Student: How does a nanobody grip a surface made largely of strands, where hydrophobic side chains lie among glutamates and backbone groups that need polar partners? That is the problem posed by this DUF3168 domain-containing protein.

The target sequence is: MDFEEALRAELVTIDGLSNKVFPLNATEGTKPPYIIYVSSEGIQDKTLDGYQSNKEAPCEINIVHNSYENLKSMTKQVLDKIVSFEGRVIGKDGPFIQELSYDKPIELYENEISAYRSVINFTVNF

The starting nanobody is: DVQLVESGGGLVQPGGSLRLSCAASGRTSSIYLMGWFRQAPGKEREFIGAITLETGTTYYALSEYGRFTISRDNSKNTLYLQMNSLRPEDTAVYYCAANSNPYLGNPAKYDYWGQGTLVTVSS

Modelled complex:
Amino acid sequence: MDFEEALRAELVTIDGLSNKVFPLNATEGTKPPYIIYVSSEGIQDKTLDGYQSNKEAPCEINIVHNSYENLKSMTKQVLDKIVSFEGRVIGKDGPFIQELSYDKPIELYENEISAYRSVINFTVNF
Amino acid sequence: DVQLVESGGGLVQPGGSLRLSCAASGRTSSIYLMGWFRQAPGKEREFIGAITLETGTTYYALSEYGRFTISRDNSKNTLYLQMNSLRPEDTAVYYCAANSNPYLGNPAKYDYWGQGTLVTVSS
């Protein structure tokens, strides 16, 4: 199980999201709430001694909800889930997460669908 | 390669309006979205909003919602930021940015940046 598969497997365990977690874009016609994730699996770091085996994976999670109050609640649940990754294997047989850092969520409004969006940027090392 | 050039910055009084422009040139077909950021002295670069080039979907930082409008002129390959009801705290260097990937709010993820245009709001 690669990192993206493992990330999705973890996110679908959040209440109400079992079929609401999508890579890149939600399926057309999907109604909030839903989650979109964006990730490149990682770039090997290069040091003076050559390439290292560990990966750094930048990730972005977008939470979309019609209610600002419910967006705040779901954002907290997602952050709690992400923070739980540090120091364990994620998913069924995914990577071991050595380190995790995240930025304060950014709250947006999406005019075209009249919905609130929370954007979480985080980086994992595995 | 993509090149981004901002224009339209300057000095404006509180309560005033200003429209910033960002001309994109080069391999613009590879761009997924374009966005506006700003950086006040001594602060980190702050997301303002973005537009996807294929669908025209707009996203706005909730803290600035209602005062700023992002639009695009496809015939001129130009992105605009209309800023209304300006305040001294809006004084910053404003940057246009573009991304080939759908990363939205993190400035570290944008592939291309303009040089910035200074907006000064003073009484």

Tutor: It has to combine packing with hydrogen bonds. At the start, binder framework residues Tyr60 and Leu62 pair their backbones with target Tyr109 and Glu107. CDR2 meets target Glu110 and Glu112, while CDR3 lies over target Val38, Glu60 and Leu108. Numbering runs sequentially along each chain, without an antibody scheme. All structures and binding effects here are computed predictions, not experimental measurements.

Student: What happens with L104D/N106Y in CDR3?

Tutor: This mutant is predicted to diminish binding. In the parent sequence, binder Leu104 rests against target Leu108 and hydrogen-bonds through its backbone to target Glu60, while binder Asn106 touches target Asn121. The mutant cannot be placed reliably. An aspartate near a glutamate may be repelled, but either substitution could be responsible.

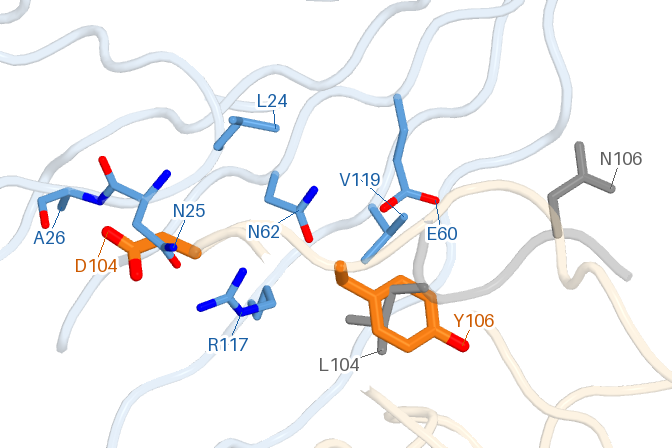
L104D/N106Y is laid onto the earlier pose, with old side chains gray, new ones orange and target residues, including Glu60, Asn62 and Arg117, blue. Each close-up shows one of several predicted models, with close polar atoms joined by dashes; the text follows the consensus of the predictions, so the two can differ.

Student: And L104N alone?

Tutor: It is also predicted to be deleterious, again without a dependable model of the complex. Asparagine is close to leucine in size but polar, so losing the hydrophobic contact with target Leu108 is a plausible cause.

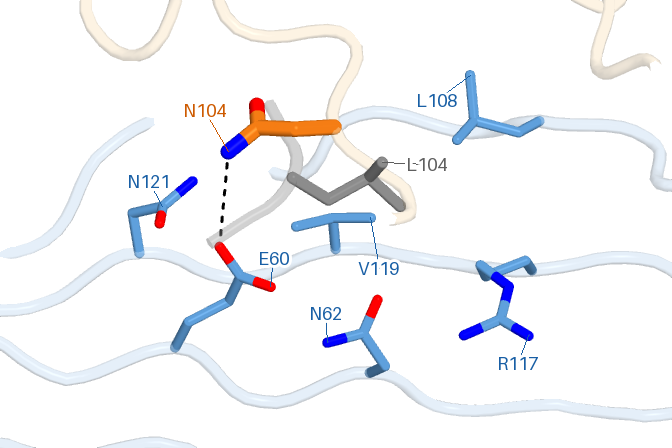
L104N is shown with target Glu60, Leu108 and Val119.

Student: What about Y32Q in CDR1?

Tutor: The substitution is predicted to be neutral. Binder Tyr32 only grazes target Asn25, and glutamine finds no lasting partner, so there seems little to lose. Binder Leu62 picks up packing against target Leu108 and Tyr109 without evident benefit.

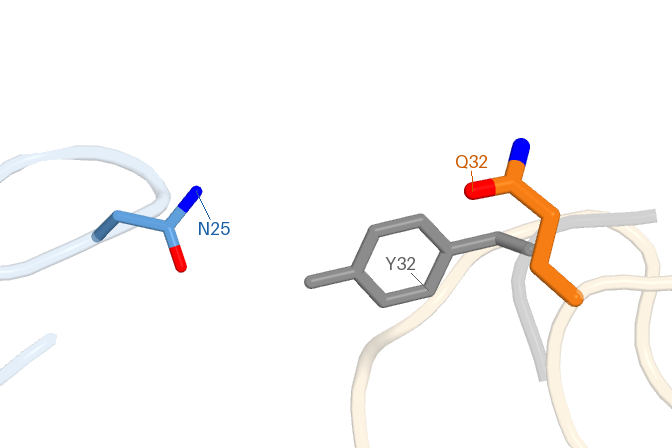
Y32Q appears beside target Asn25.

Student: How does Y32L compare?

Tutor: It too is predicted to leave binding about the same. Leucine gives up the faint contact with target Asn25 and forms no steady replacement. The starting design remains the parent sequence.

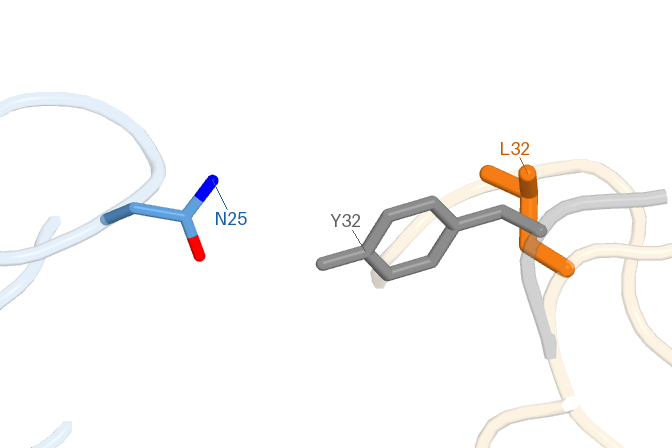
Y32L is drawn with target Asn25.

Student: Back in CDR3, what does L104K/G105S do?

Tutor: The pair is predicted to diminish binding. Lysine puts a charge where binder Leu104 meets target Leu108, and serine adds a hydroxyl where binder Gly105 brushes target Glu60, Ile106 and Val119. No trustworthy pose emerges. Added polarity may suit this partly hydrophobic patch poorly, though the two effects cannot be separated.

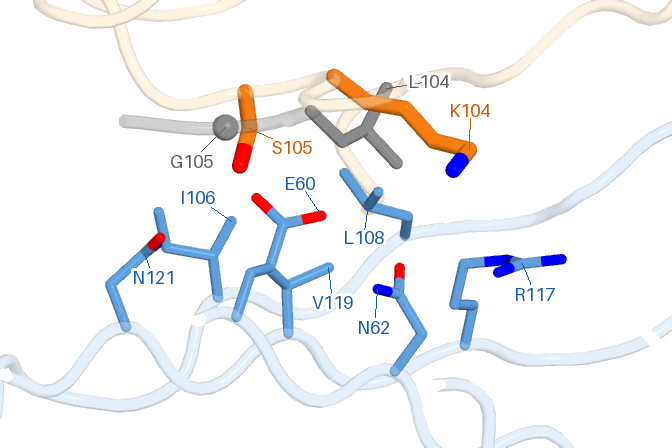
L104K/G105S is shown among target Glu60, Ile106, Leu108 and Val119.

Student: What comes of T57S in CDR2?

Tutor: It is predicted to boost binding. Binder Thr57 packs against target Glu110, whereas serine, a methyl group smaller, only skims that residue and target Glu112. Next door, binder Thr58 gains a backbone-to-backbone hydrogen bond with target Asn111. Trimming the side chain may let the two main chains settle together. T57S joins the parent sequence.

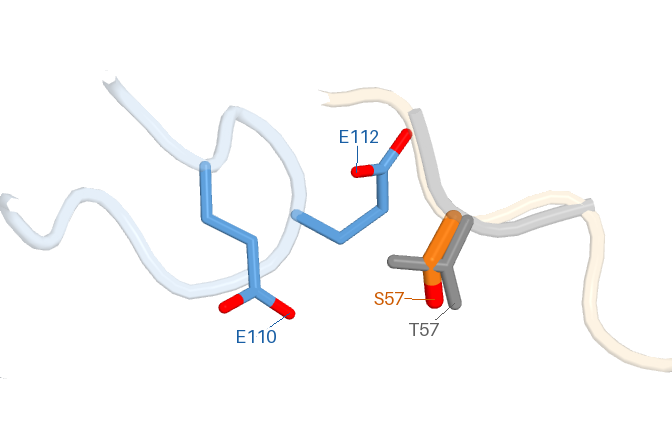
T57S is seen with target Glu110 and Glu112.

Student: And G105V on that background?

Tutor: This mutant is predicted to boost binding greatly. Binder Gly105 hardly reaches target Ile106. Valine nestles against target Ile106, Leu108 and Val119, and its backbone hydrogen-bonds to target Glu60. It probably fills a hydrophobic space that glycine leaves empty, and may also stiffen the loop. Elsewhere, binder Tyr32 gains a hydrogen bond to target Asn25, and binder Asn106 loses one to target Asp103. The parent sequence now carries T57S/G105V.

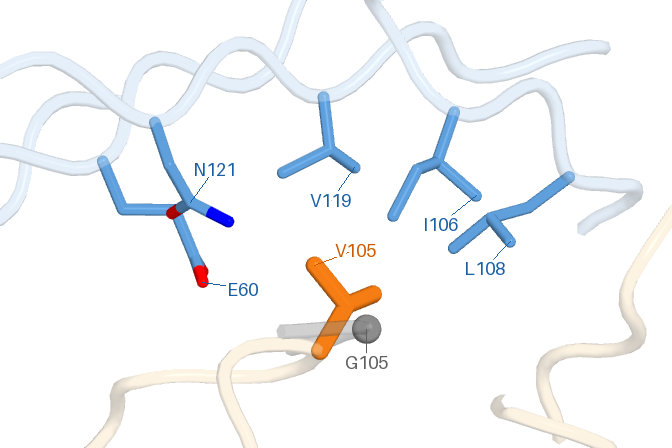
G105V is shown with target Glu60, Ile106, Leu108 and Val119.

Student: What is the effect of Y59W in CDR2?

Tutor: It is predicted to be strongly deleterious. Binder Tyr59 lies against target Glu110 and Arg117 and hydrogen-bonds to that glutamate. With tryptophan, the binding arrangement becomes uncertain. I would infer that the larger ring fits badly and cannot stand in for the tyrosine hydroxyl.

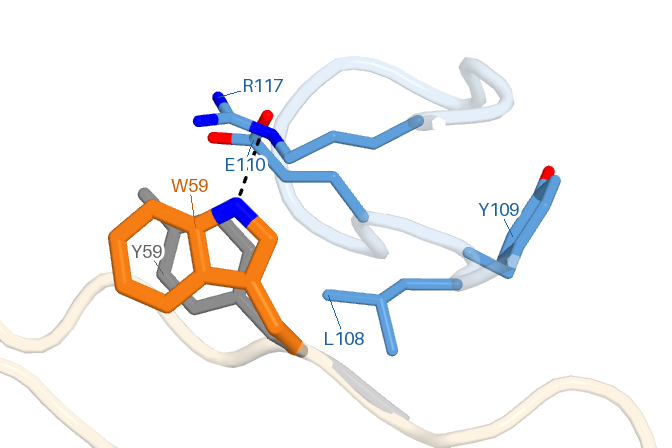
Y59W appears with target Leu108, Tyr109, Glu110 and Arg117.

Student: How about Y32N/Y103K, spanning CDR1 and CDR3?

Tutor: Together they are predicted to diminish binding. Binder Tyr103 packs against target Val38 and Glu60 and hydrogen-bonds to the backbones of target Ser40 and Pro58. Lysine instead lies against target Leu24 and Val38. Binder Asn32 loses the tyrosine's bond to target Asn25, and binder Leu104 trades target Leu108 for packing on target Val38 and Glu60, losing its backbone hydrogen bond. CDR3 seems to shift, but neither substitution can be blamed alone.

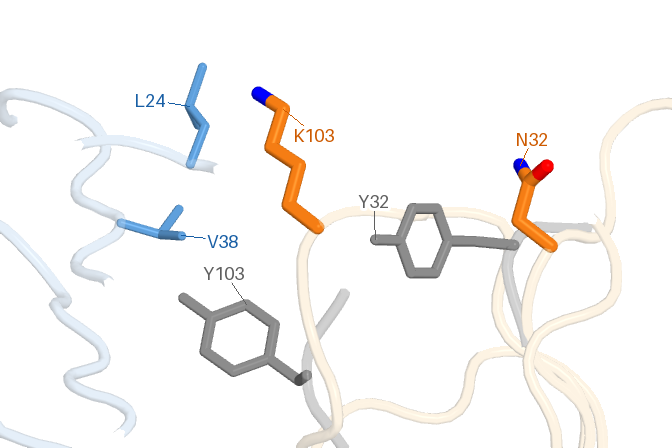
Y32N/Y103K is shown with target Leu24 and Val38, the old binder laid onto the new pose.

Student: What does N106S do?

Tutor: It is predicted to be deleterious. Where binder Asn106 packs against target Asn121, serine hydrogen-bonds to it and adds a backbone bond to target Glu60. However, binder Pro102 leaves target Val38, binder Tyr103 loses its bond to target Ser40, and binder Tyr32 loses its bond to target Asn25. The local gains may come at the expense of how the whole loop sits.

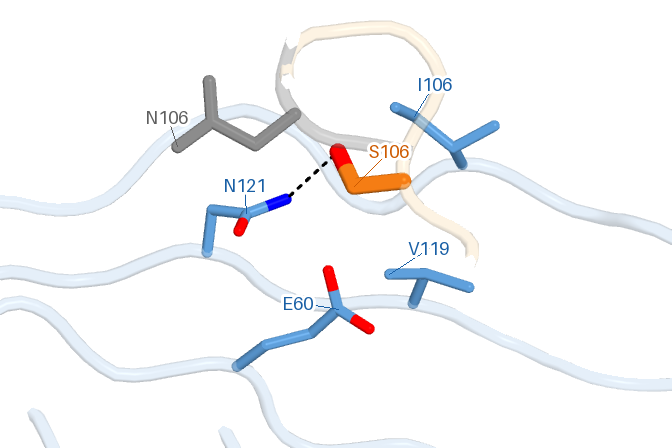
N106S is drawn with target Glu60, Ile106, Val119 and Asn121.

Student: And Y59R?

Tutor: Arginine there is predicted to diminish binding. It forms a salt bridge with target Glu110 and touches target Leu108, but lacks tyrosine's packing against target Arg117. Binder Thr58 also loses its hydrogen bonds to target Glu112. The salt bridge apparently cannot repay those losses, and the nearby target arginine may disfavor another positive charge.

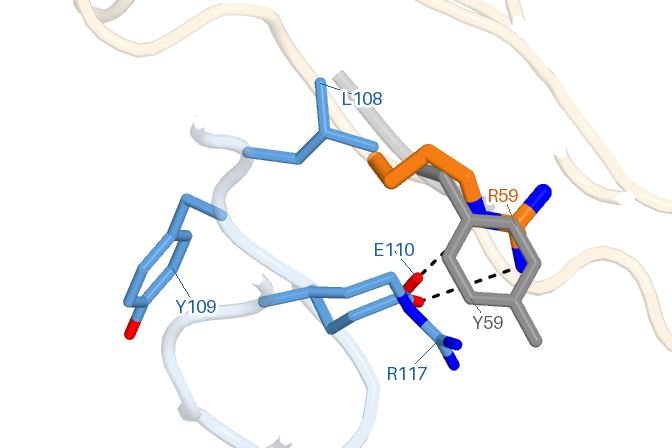
Y59R is seen alongside target Leu108, Glu110 and Arg117.

Student: What about the combination Y59R/Y103T?

Tutor: This mutant is likewise predicted to be deleterious relative to the parent sequence. Binder Arg59 again pairs with target Glu110. Binder Thr103 keeps contact with target Glu60 but loses tyrosine's contacts with target Val38, Ser40 and Pro58, while binder Leu104 comes off target Leu108. Threonine may be too short to replace a ring, although its own cost is not isolated.

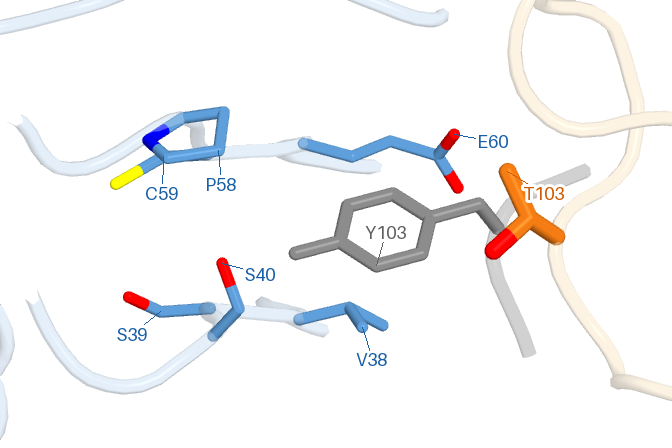
The Y103T substitution is shown with target Val38, Ser40, Pro58 and Glu60.

Student: How does G56N/N106T fare?

Tutor: It is predicted to diminish binding. In CDR2, binder residue 56 only brushes target Glu112, as either glycine or asparagine. Binder Thr106 replaces packing against target Asn121 with glancing contacts there and at target Glu60 and Val119. As with N106S, binder Pro102 slips off target Val38, and the hydrogen bonds to target Asn25 and Ser40 disappear.

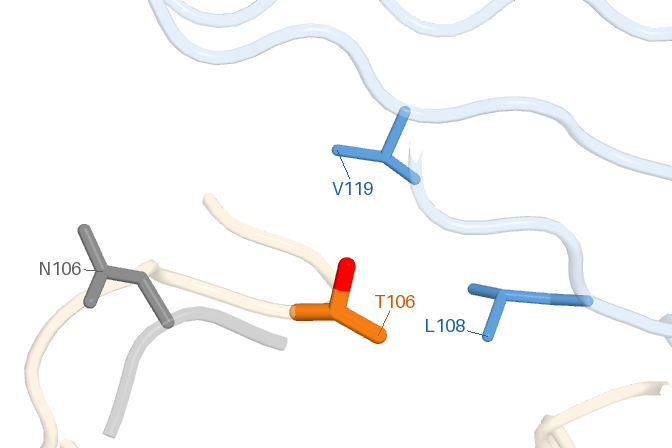
N106T appears with target Leu108 and Val119, the old binder laid onto the new pose.

Student: And G56N by itself?

Tutor: Alone it is predicted to be neutral, with the same marginal contact to target Glu112, and it is not kept. That points to N106T as the likely liability in the double mutant.

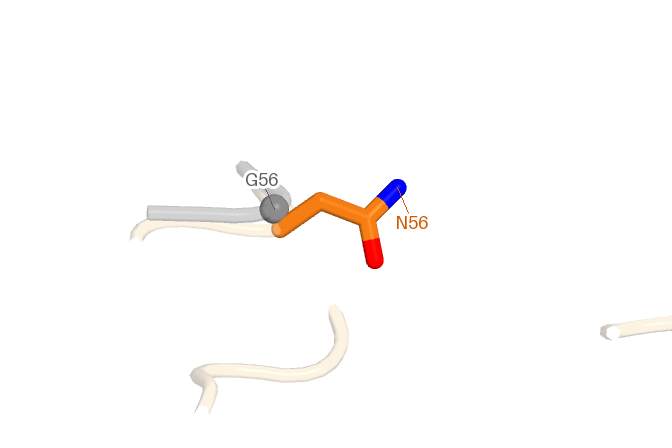
G56N is shown with no target residue close enough to draw.

Student: What happens with Y59M?

Tutor: Methionine is predicted to be deleterious. It packs against target Leu108, Glu110 and Arg117 but cannot supply tyrosine's hydrogen bond to the glutamate. Binder Ser57 gains bonds to target Glu110 and Glu112, while CDR1 and CDR3 lose contacts. Taken with tryptophan and arginine, this suggests that the position favors tyrosine's particular combination of shape and hydroxyl. The parent sequence still carries only T57S/G105V.

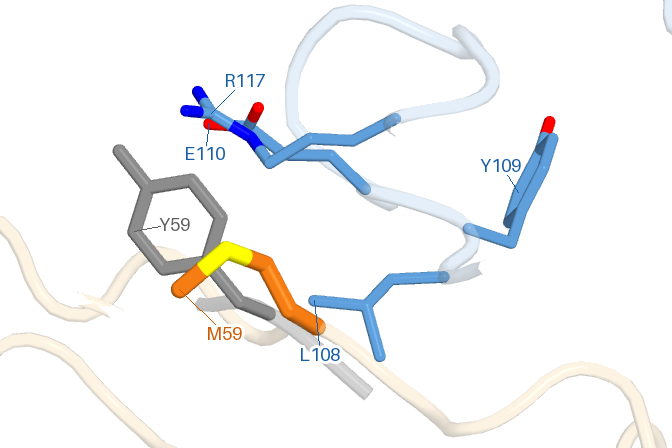
Y59M is drawn with target Leu108, Tyr109, Glu110 and Arg117.

Student: What about Y103F/K109Q in CDR3?

Tutor: This pair is predicted to be beneficial, and both substitutions are kept. Lacking the hydroxyl, binder Phe103 gives up the hydrogen bonds to the target backbone but packs more broadly, against target Val38, Ser39, Ser40, Pro58, Cys59 and Glu60. Binder Gln109 touches target Pro58 just as lysine does. The ring may seat more snugly, but removing the lysine's charge could also matter, so the credit belongs to the pair.

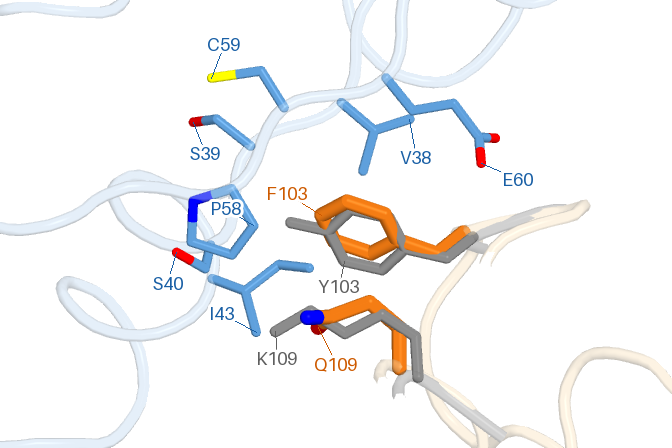
Y103F/K109Q is shown with target Val38, Ser39, Ser40, Pro58, Cys59 and Glu60.

Student: Which design comes out best overall?

Tutor: The one carrying T57S/Y103F/G105V/K109Q. It is predicted to bind far better than the starting nanobody, and its interface is modelled with confidence.

Its sequence is: DVQLVESGGGLVQPGGSLRLSCAASGRTSSIYLMGWFRQAPGKEREFIGAITLETGSTYYALSEYGRFTISRDNSKNTLYLQMNSLRPEDTAVYYCAANSNPFLVNPAQYDYWGQGTLVTVSS

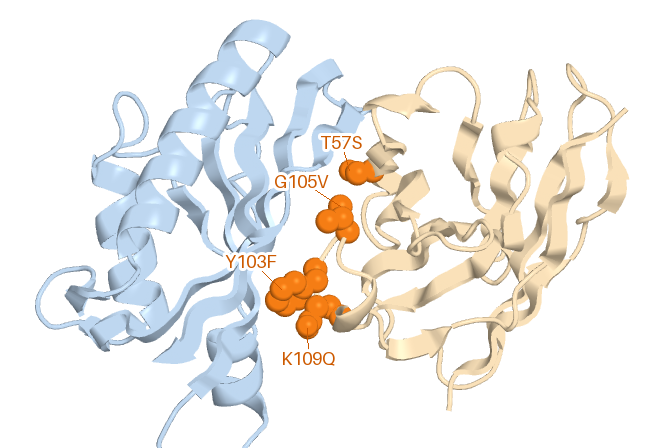
The whole final complex is shown with the target pale blue, the binder pale orange and side chains that differ from the start as orange spheres.

Student: So what does this target want from a binder?

Tutor: The predictions favor backbone pairing next to closely fitted hydrophobic packing. Binder Thr58, Tyr60 and Leu62 pair with the main chain of target Asn111, Tyr109 and Glu107, supported by binder Phe47 and Tyr65. Beside that pairing, the favored binder residues are a small serine at 57 and tyrosine at 59, facing target Glu110 and Arg117.

In CDR3, they favor an aromatic ring at 103, best as phenylalanine accompanied by Gln109, then leucine at 104, valine at 105 and asparagine at 106. The valine, set against target Ile106, Leu108 and Val119, brings the largest predicted gain. Binder positions 32 and 56 tolerate the single substitutions tried, although those at 32 precede the hydrogen bond to target Asn25.

The predictions argue against polar or charged residues at binder 104, against serine or threonine at 106, and against tryptophan, arginine or methionine at 59. Losing the ring at 103 also looks unfavorable, though that rests on double mutants. A new salt bridge or hydrogen bond is not expected to help here if it unsettles the surrounding contacts.